The starting design was a 70-residue helical minibinder modelled against a tetratricopeptide repeat protein from Methylobacter.

Target: MRTIPEPLYSEVFELTFEINLAIETGNTAVQAEALESLRELYKNRLKAGAPDPFLTETLADCTTEPSEAAELYRLAIEQAASFPGEPIHTKQIGLARALVELGESESAQRLLAEARANASENRDKNALQEIEWLLKRVTA

Starting design: RSRLAELAEELEAMLEKLVDSPGPSGRLLYRHIRRALYYAEHNEDGDISEEVLEEVLQRAIDHFGRVVGR

Predicted structure:
Amino acid sequence: MRTIPEPLYSEVFELTFEINLAIETGNTAVQAEALESLRELYKNRLKAGAPDPFLTETLADCTTEPSEAAELYRLAIEQAASFPGEPIHTKQIGLARALVELGESESAQRLLAEARANASENRDKNALQEIEWLLKRVTA
Amino acid sequence: RSRLAELAEELEAMLEKLVDSPGPSGRLLYRHIRRALYYAEHNEDGDISEEVLEEVLQRAIDHFGRVVGR
Repeated sequence: MRTIPEPLYSEVFELTFEINLAIETGNTAVQAEALESLRELYKNRLKAGAPDPFLTETLADCTTEPSEAAELYRLAIEQAASFPGEPIHTKQIGLARALVELGESESAQRLLAEARANASENRDKNALQEIEWLLKRVTA
Repeated sequence: RSRLAELAEELEAMLEKLVDSPGPSGRLLYRHIRRALYYAEHNEDGDISEEVLEEVLQRAIDHFGRVVGR
């Protein structure tokens, strides 16, 4: 299936939870440090010739600049082609969110339709909720 | 019922609460809890040990409490 190494899996989630808490509490120094650690993990995987679509998506999730986030989500979708068990729909949702922020509503709508089909196929009820939220925002 | 199943059930309930409390940190937490649950549900080949999956789900519960309940 997929080959996310256990230390990487745990470490990535720890960093995402740390970033999330830093955003909520307004701790920009902790946010920047954790984000830099996440970027270092990403860069190290690229240098080793072993990109990881889970890690790439996670970095995109934590990237505030929408053009940069979109590029990372596109890359994560491309990388996931080599990992049959890695979900595509989560990355498509993230890309669509970035496209909405860039004002590219038609592209976001088309992508969300594809993501909806993929999320339904994977029985990802919670992803379907996020898709519906974004569709309302795009069509408002 | 296993510890992993109990943790997953608790996190599903937390996801329902995050739908009603939107915001940048809430949406990020929602996405990452959903992803942790996805990998726990789709670990058929055992690529990630059950102990590691349990640890991640437990950490998600702890972080949810810090973000939502603080």

All structures and binding effects described here were computed, not measured.

Binder helix 2 lay across the target, with R31, R34 and R35 forming salt bridges in the acidic patch of target E57, D61 and E130. Further along, binder Y38 and Y39 flanked target P87. Helix 3 followed the target helix bearing Y9, F13 and F17, while helix 1 touched target N126.

Trial 1 combined P22→E, in a loop, with V67→I, in helix 3. Carrying both, the binder was predicted to bind better than the starting design. Proline had made no steady contact, whereas the glutamate formed a salt bridge with target R137. The larger isoleucine kept valine's contact with target E24 and also reached N20. Either edit could have helped, and both were carried forward.

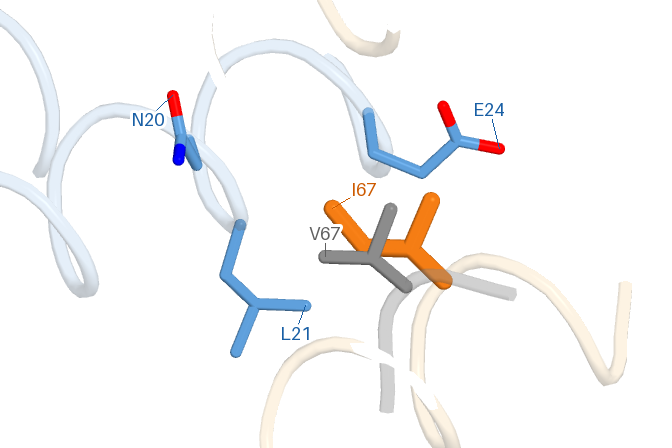
V67→I beside target N20, L21 and E24, with the old side chain gray, the new one orange and target residues blue. Dashes in these pictures mark polar contacts in a single prediction; the discussion ignores those that don't recur across predictions.

With H42→Y in trial 2, the modelled binder appeared to bind much less tightly than the best design so far. At the end of helix 2, the histidine had hydrogen-bonded to target R2 and the backbone of N122. Tyrosine kept only the latter bond, and binder Y39 lost packing against target I4 and E86, suggesting that the larger ring disturbed its surroundings.

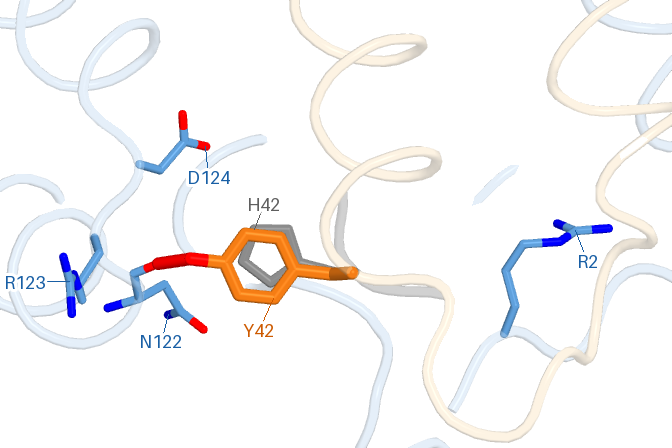
H42→Y with target R2, N122, R123 and D124.

With Y39→K in trial 3, the binder was expected to bind less tightly. This helix 2 tyrosine had packed among target I4, Y9, F54, E86 and P87 and hydrogen-bonded to E86. Lysine found hydrogen bonds to target T3 but let go of E86 and P87. A flexible, charged chain probably filled this largely nonpolar site less well than a ring.

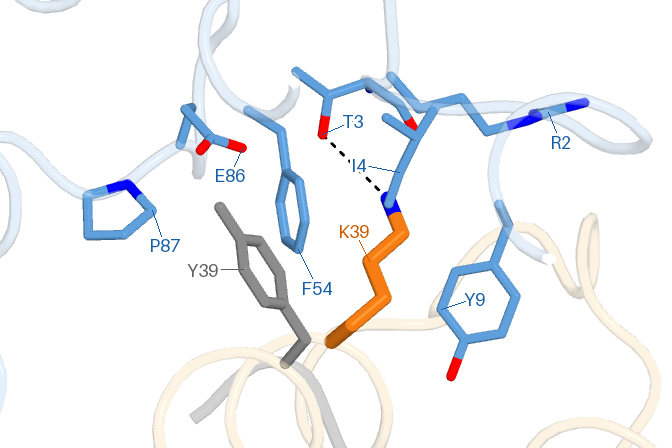
Y39→K with target T3, I4, Y9, F54, E86 and P87.

Carrying E12→K and E55→F in trial 4, the binder was predicted to bind much like the best design so far. Lysine gave up a hydrogen bond from helix 1 to target N126. In helix 3, phenylalanine packed against target S10 and E14, where glutamate had only grazed S10. The changes may have cancelled or both been minor, and neither was kept.

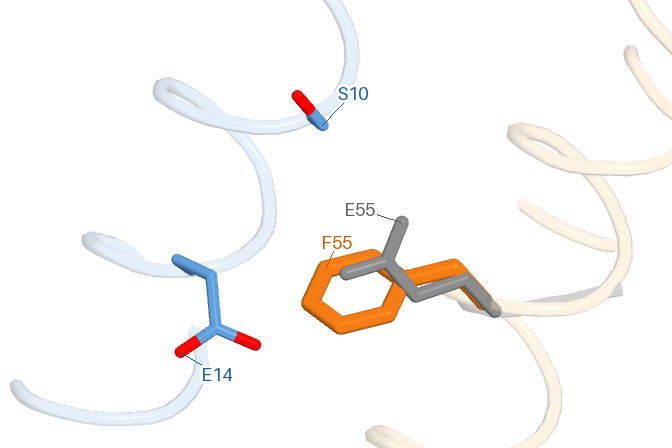
E55→F with target S10 and E14.

With I48→R in trial 5, the modelled binder appeared to bind about as tightly. Arginine at this loop position rested on target Y9 as isoleucine had, perhaps using its hydrocarbon stem in place of the branched side chain. Isoleucine was retained.

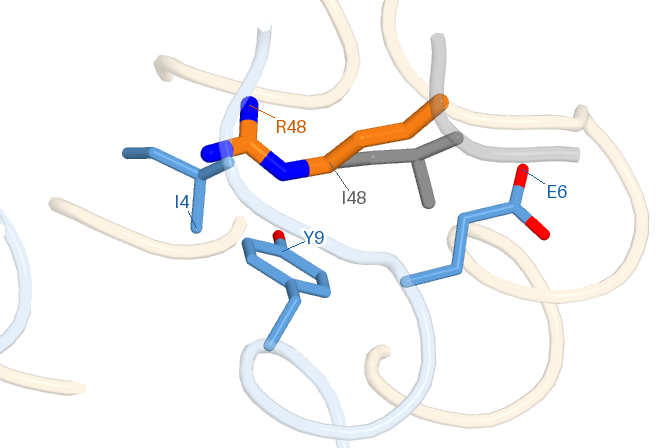
I48→R with target I4, E6 and Y9.

With Y30→H in trial 6, the binder was expected to bind about as tightly. Histidine lost the contacts that this helix 2 tyrosine had made with target E130 and the backbone of N126. Neighbouring binder R31 gained a salt bridge to target E57 and a hydrogen bond to T90, which may have compensated. The edit was not kept.

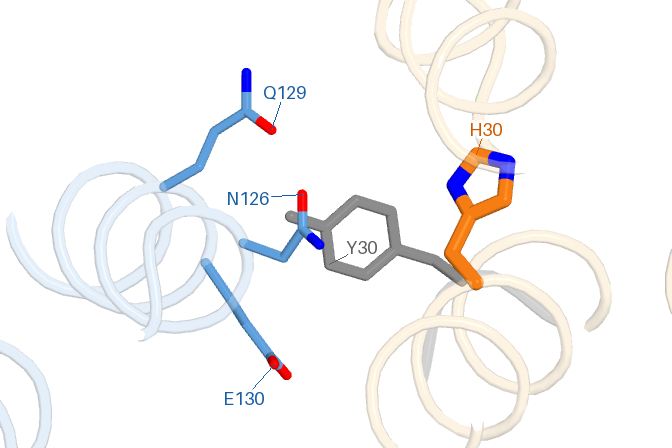
Y30→H with target N126, Q129 and E130.

Carrying L29→V and A36→G in trial 7, the binder was predicted to bind worse. Both sat in helix 2. Valine preserved leucine's contact with target N20, but glycine only brushed F13, against which alanine had packed. Losing that methyl group, together with glycine's tendency to loosen helices, was a plausible cause, although the edits were not separated.

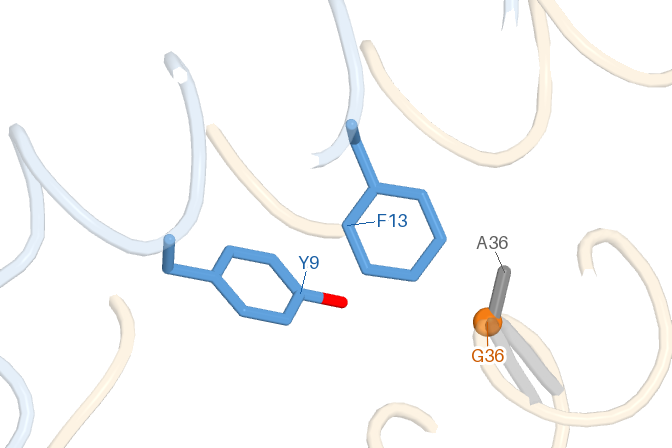
A36→G with target Y9 and F13.

With L37→I and Y38→G in trial 8, the modelled binder appeared to bind far less tightly. Leucine had scarcely reached target N126, whereas the adjacent helix 2 tyrosine had packed against target P87, H89 and D124. Neither replacement made a steady contact. Removal of the ring seemed the likelier cause, though it was not tested alone.

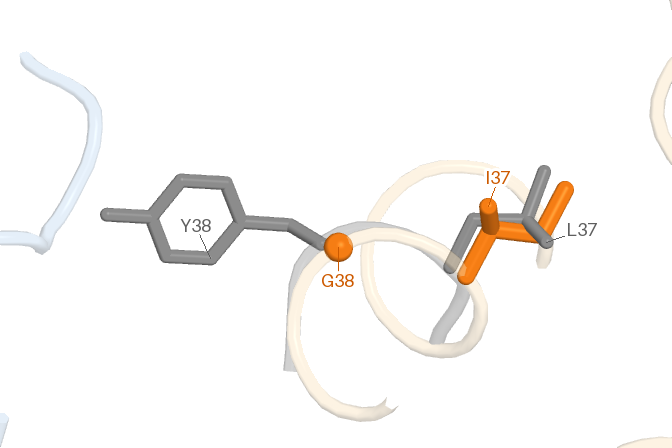
Y38→G and L37→I, with the old binder laid onto the new pose and no target residue near enough to draw.

With Y38→D and A60→G in trial 9, the binder was expected to bind far less tightly. The short aspartate lost the tyrosine's packing and may have been repelled by target D124. In helix 3, glycine lost alanine's contact with target F17. The binder also shifted on the target, so the penalty could not be assigned to one site.

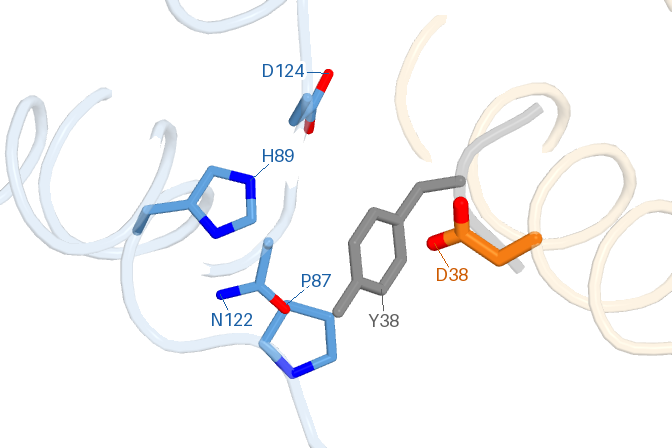
Y38→D with target P87, H89, N122 and D124.

Carrying E22→N in trial 10, the binder was predicted to bind worse. The loop's salt bridge to target R137 disappeared, and the shorter, neutral asparagine merely skimmed target W133. This supported a contribution from the charge pair introduced in trial 1.

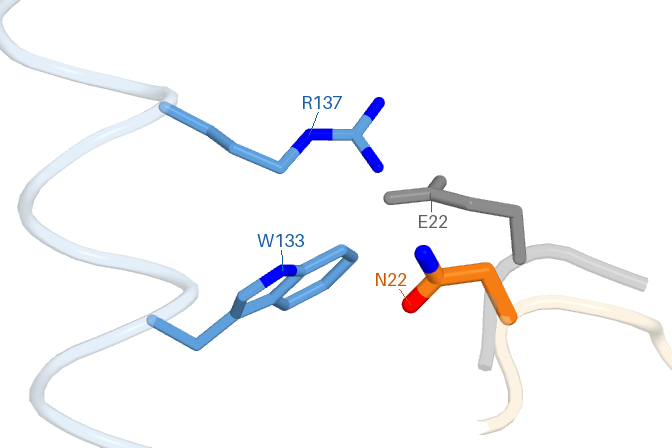
E22→N with target W133 and R137.

With Y38→H and R66→K in trial 11, the modelled binder appeared to bind much less tightly. Histidine still touched target P87 but no longer H89 or D124, and the lysine in helix 3 lost arginine's contact with target L21. Three different replacements of binder Y38 had now accompanied large predicted losses, implicating the tyrosine even though each came with a second edit.

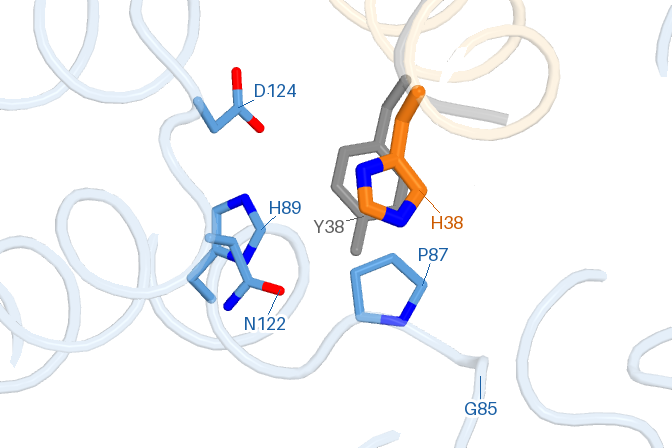
Y38→H with target P87, H89, N122 and D124.

With S49→N and R66→M in trial 12, the binder was expected to bind about as tightly. In the loop before helix 3, asparagine kept the backbone hydrogen bond to target E6 but lost the one from serine's side chain. Methionine packed on target L21 as arginine had, suggesting that this contact needed no positive charge. Neither edit was kept.

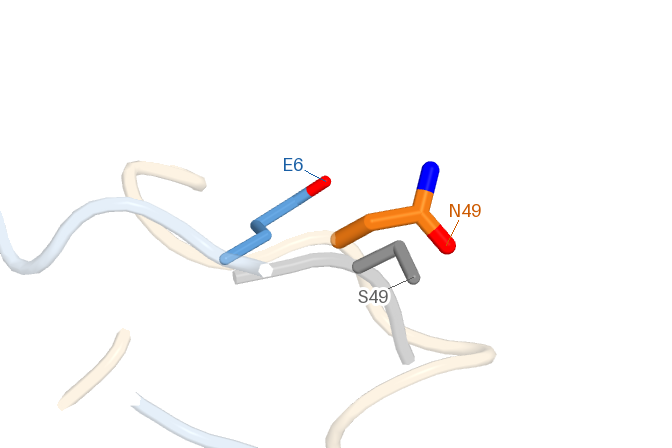
S49→N with target E6.

Carrying E55→R in trial 13, the binder was predicted to bind better than the best design so far. Arginine hydrogen-bonded to target S10, which glutamate had hardly reached. Reversing the charge may also have suited a surface flanked by target E6 and E14, although no salt bridge from R55 was seen. The edit was carried forward.

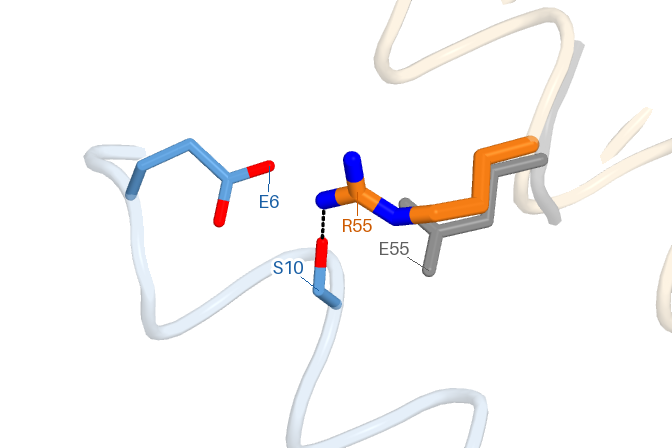
E55→R with target E6 and S10.

With L37→R in trial 14, the modelled binder appeared to bind less tightly. Arginine formed a hydrogen bond to target N126, turning a marginal contact into a definite one. However, binder E12 lost its bond to that same residue, and binder R27 left target W133. The new bond may therefore have displaced existing interactions instead of adding to them.

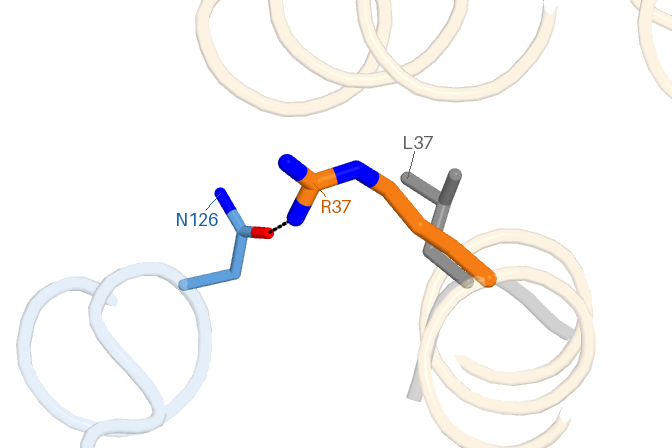
L37→R with target N126.

With E16→A and H42→Q in trial 15, the binder was expected to bind less tightly. Alanine removed a hydrogen bond from helix 1 to target Q129, and glutamine failed to keep histidine's bond to the backbone of target N122. New salt bridges elsewhere evidently did not make up the difference, and either edit could have been responsible.

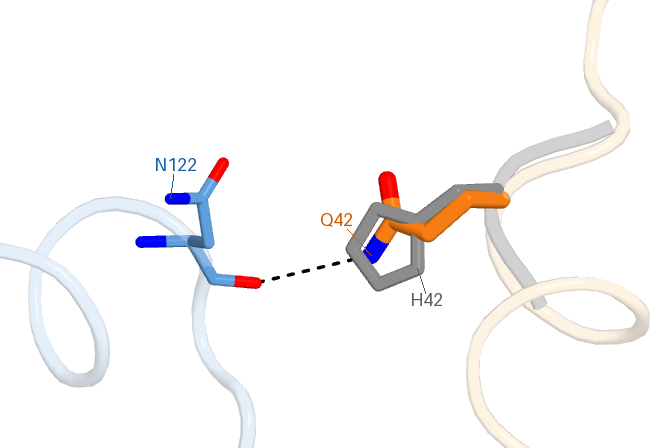
H42→Q with target N122.

Carrying H32→I in trial 16, the binder was predicted to bind better. In the best design so far, this histidine in the middle of helix 2 had packed only against target T16. Isoleucine reached target F13, F17 and N20 as well. A branched, nonpolar side chain probably matched the two phenylalanines better than a polar ring did. The edit was carried forward.

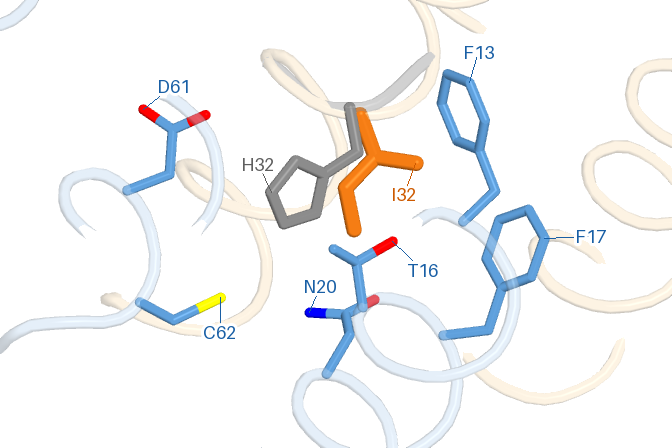
H32→I with target F13, T16, F17 and N20.

With A5→E and I48→R in trial 17, the modelled binder appeared to bind about as tightly. Position 5, in helix 1, made no steady contact before or after. Arginine again kept target Y9, while exchanging I4 for T3, consistent with the tolerance seen in trial 5. Neither edit was kept.

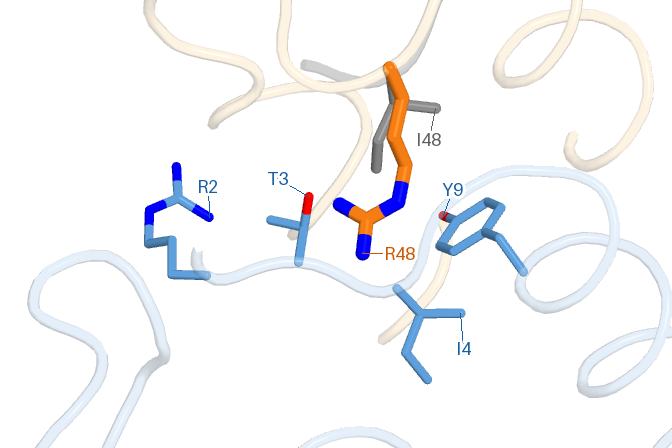
I48→R with target R2, T3, I4 and Y9.

The best design overall came from trial 16 and carried P22→E, H32→I, E55→R and V67→I. It was predicted to bind far better than the starting design, and its interface was modelled with confidence.

Final design: RSRLAELAEELEAMLEKLVDSEGPSGRLLYRIIRRALYYAEHNEDGDISEEVLERVLQRAIDHFGRIVGR

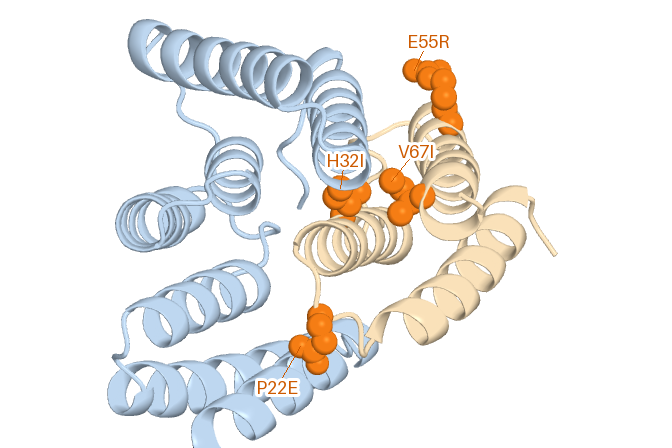
The final complex, with the target pale blue, the binder pale orange and side chains that differ from the start as orange spheres.

For this target, the predictions favor a binder anchored by helix 2. Tyrosines suit binder positions 38 and 39, on either side of target P87, and histidine suits position 42, by the backbone of target N122. The patch around target F13 and F17 favors nonpolar contact, from isoleucine at binder position 32 and probably alanines at 36 and 60. Binder R31, R34 and R35 complement the target's acidic patch, though they were never varied.

At the edges, the predictions favor glutamate at binder position 22, opposite target R137, and arginine at 55, although its hydrogen bond to target S10 did not persist in the final model. Isoleucine at 67 was part of an improvement but was not tested alone. Binder positions 30 and 48 tolerated the changes tried. The predictions argue against shrinking Y38, putting lysine at 39 or tyrosine at 42, placing glycine in the contacting helices, and adding a polar contact that competes with an existing one, as arginine at 37 seemed to do.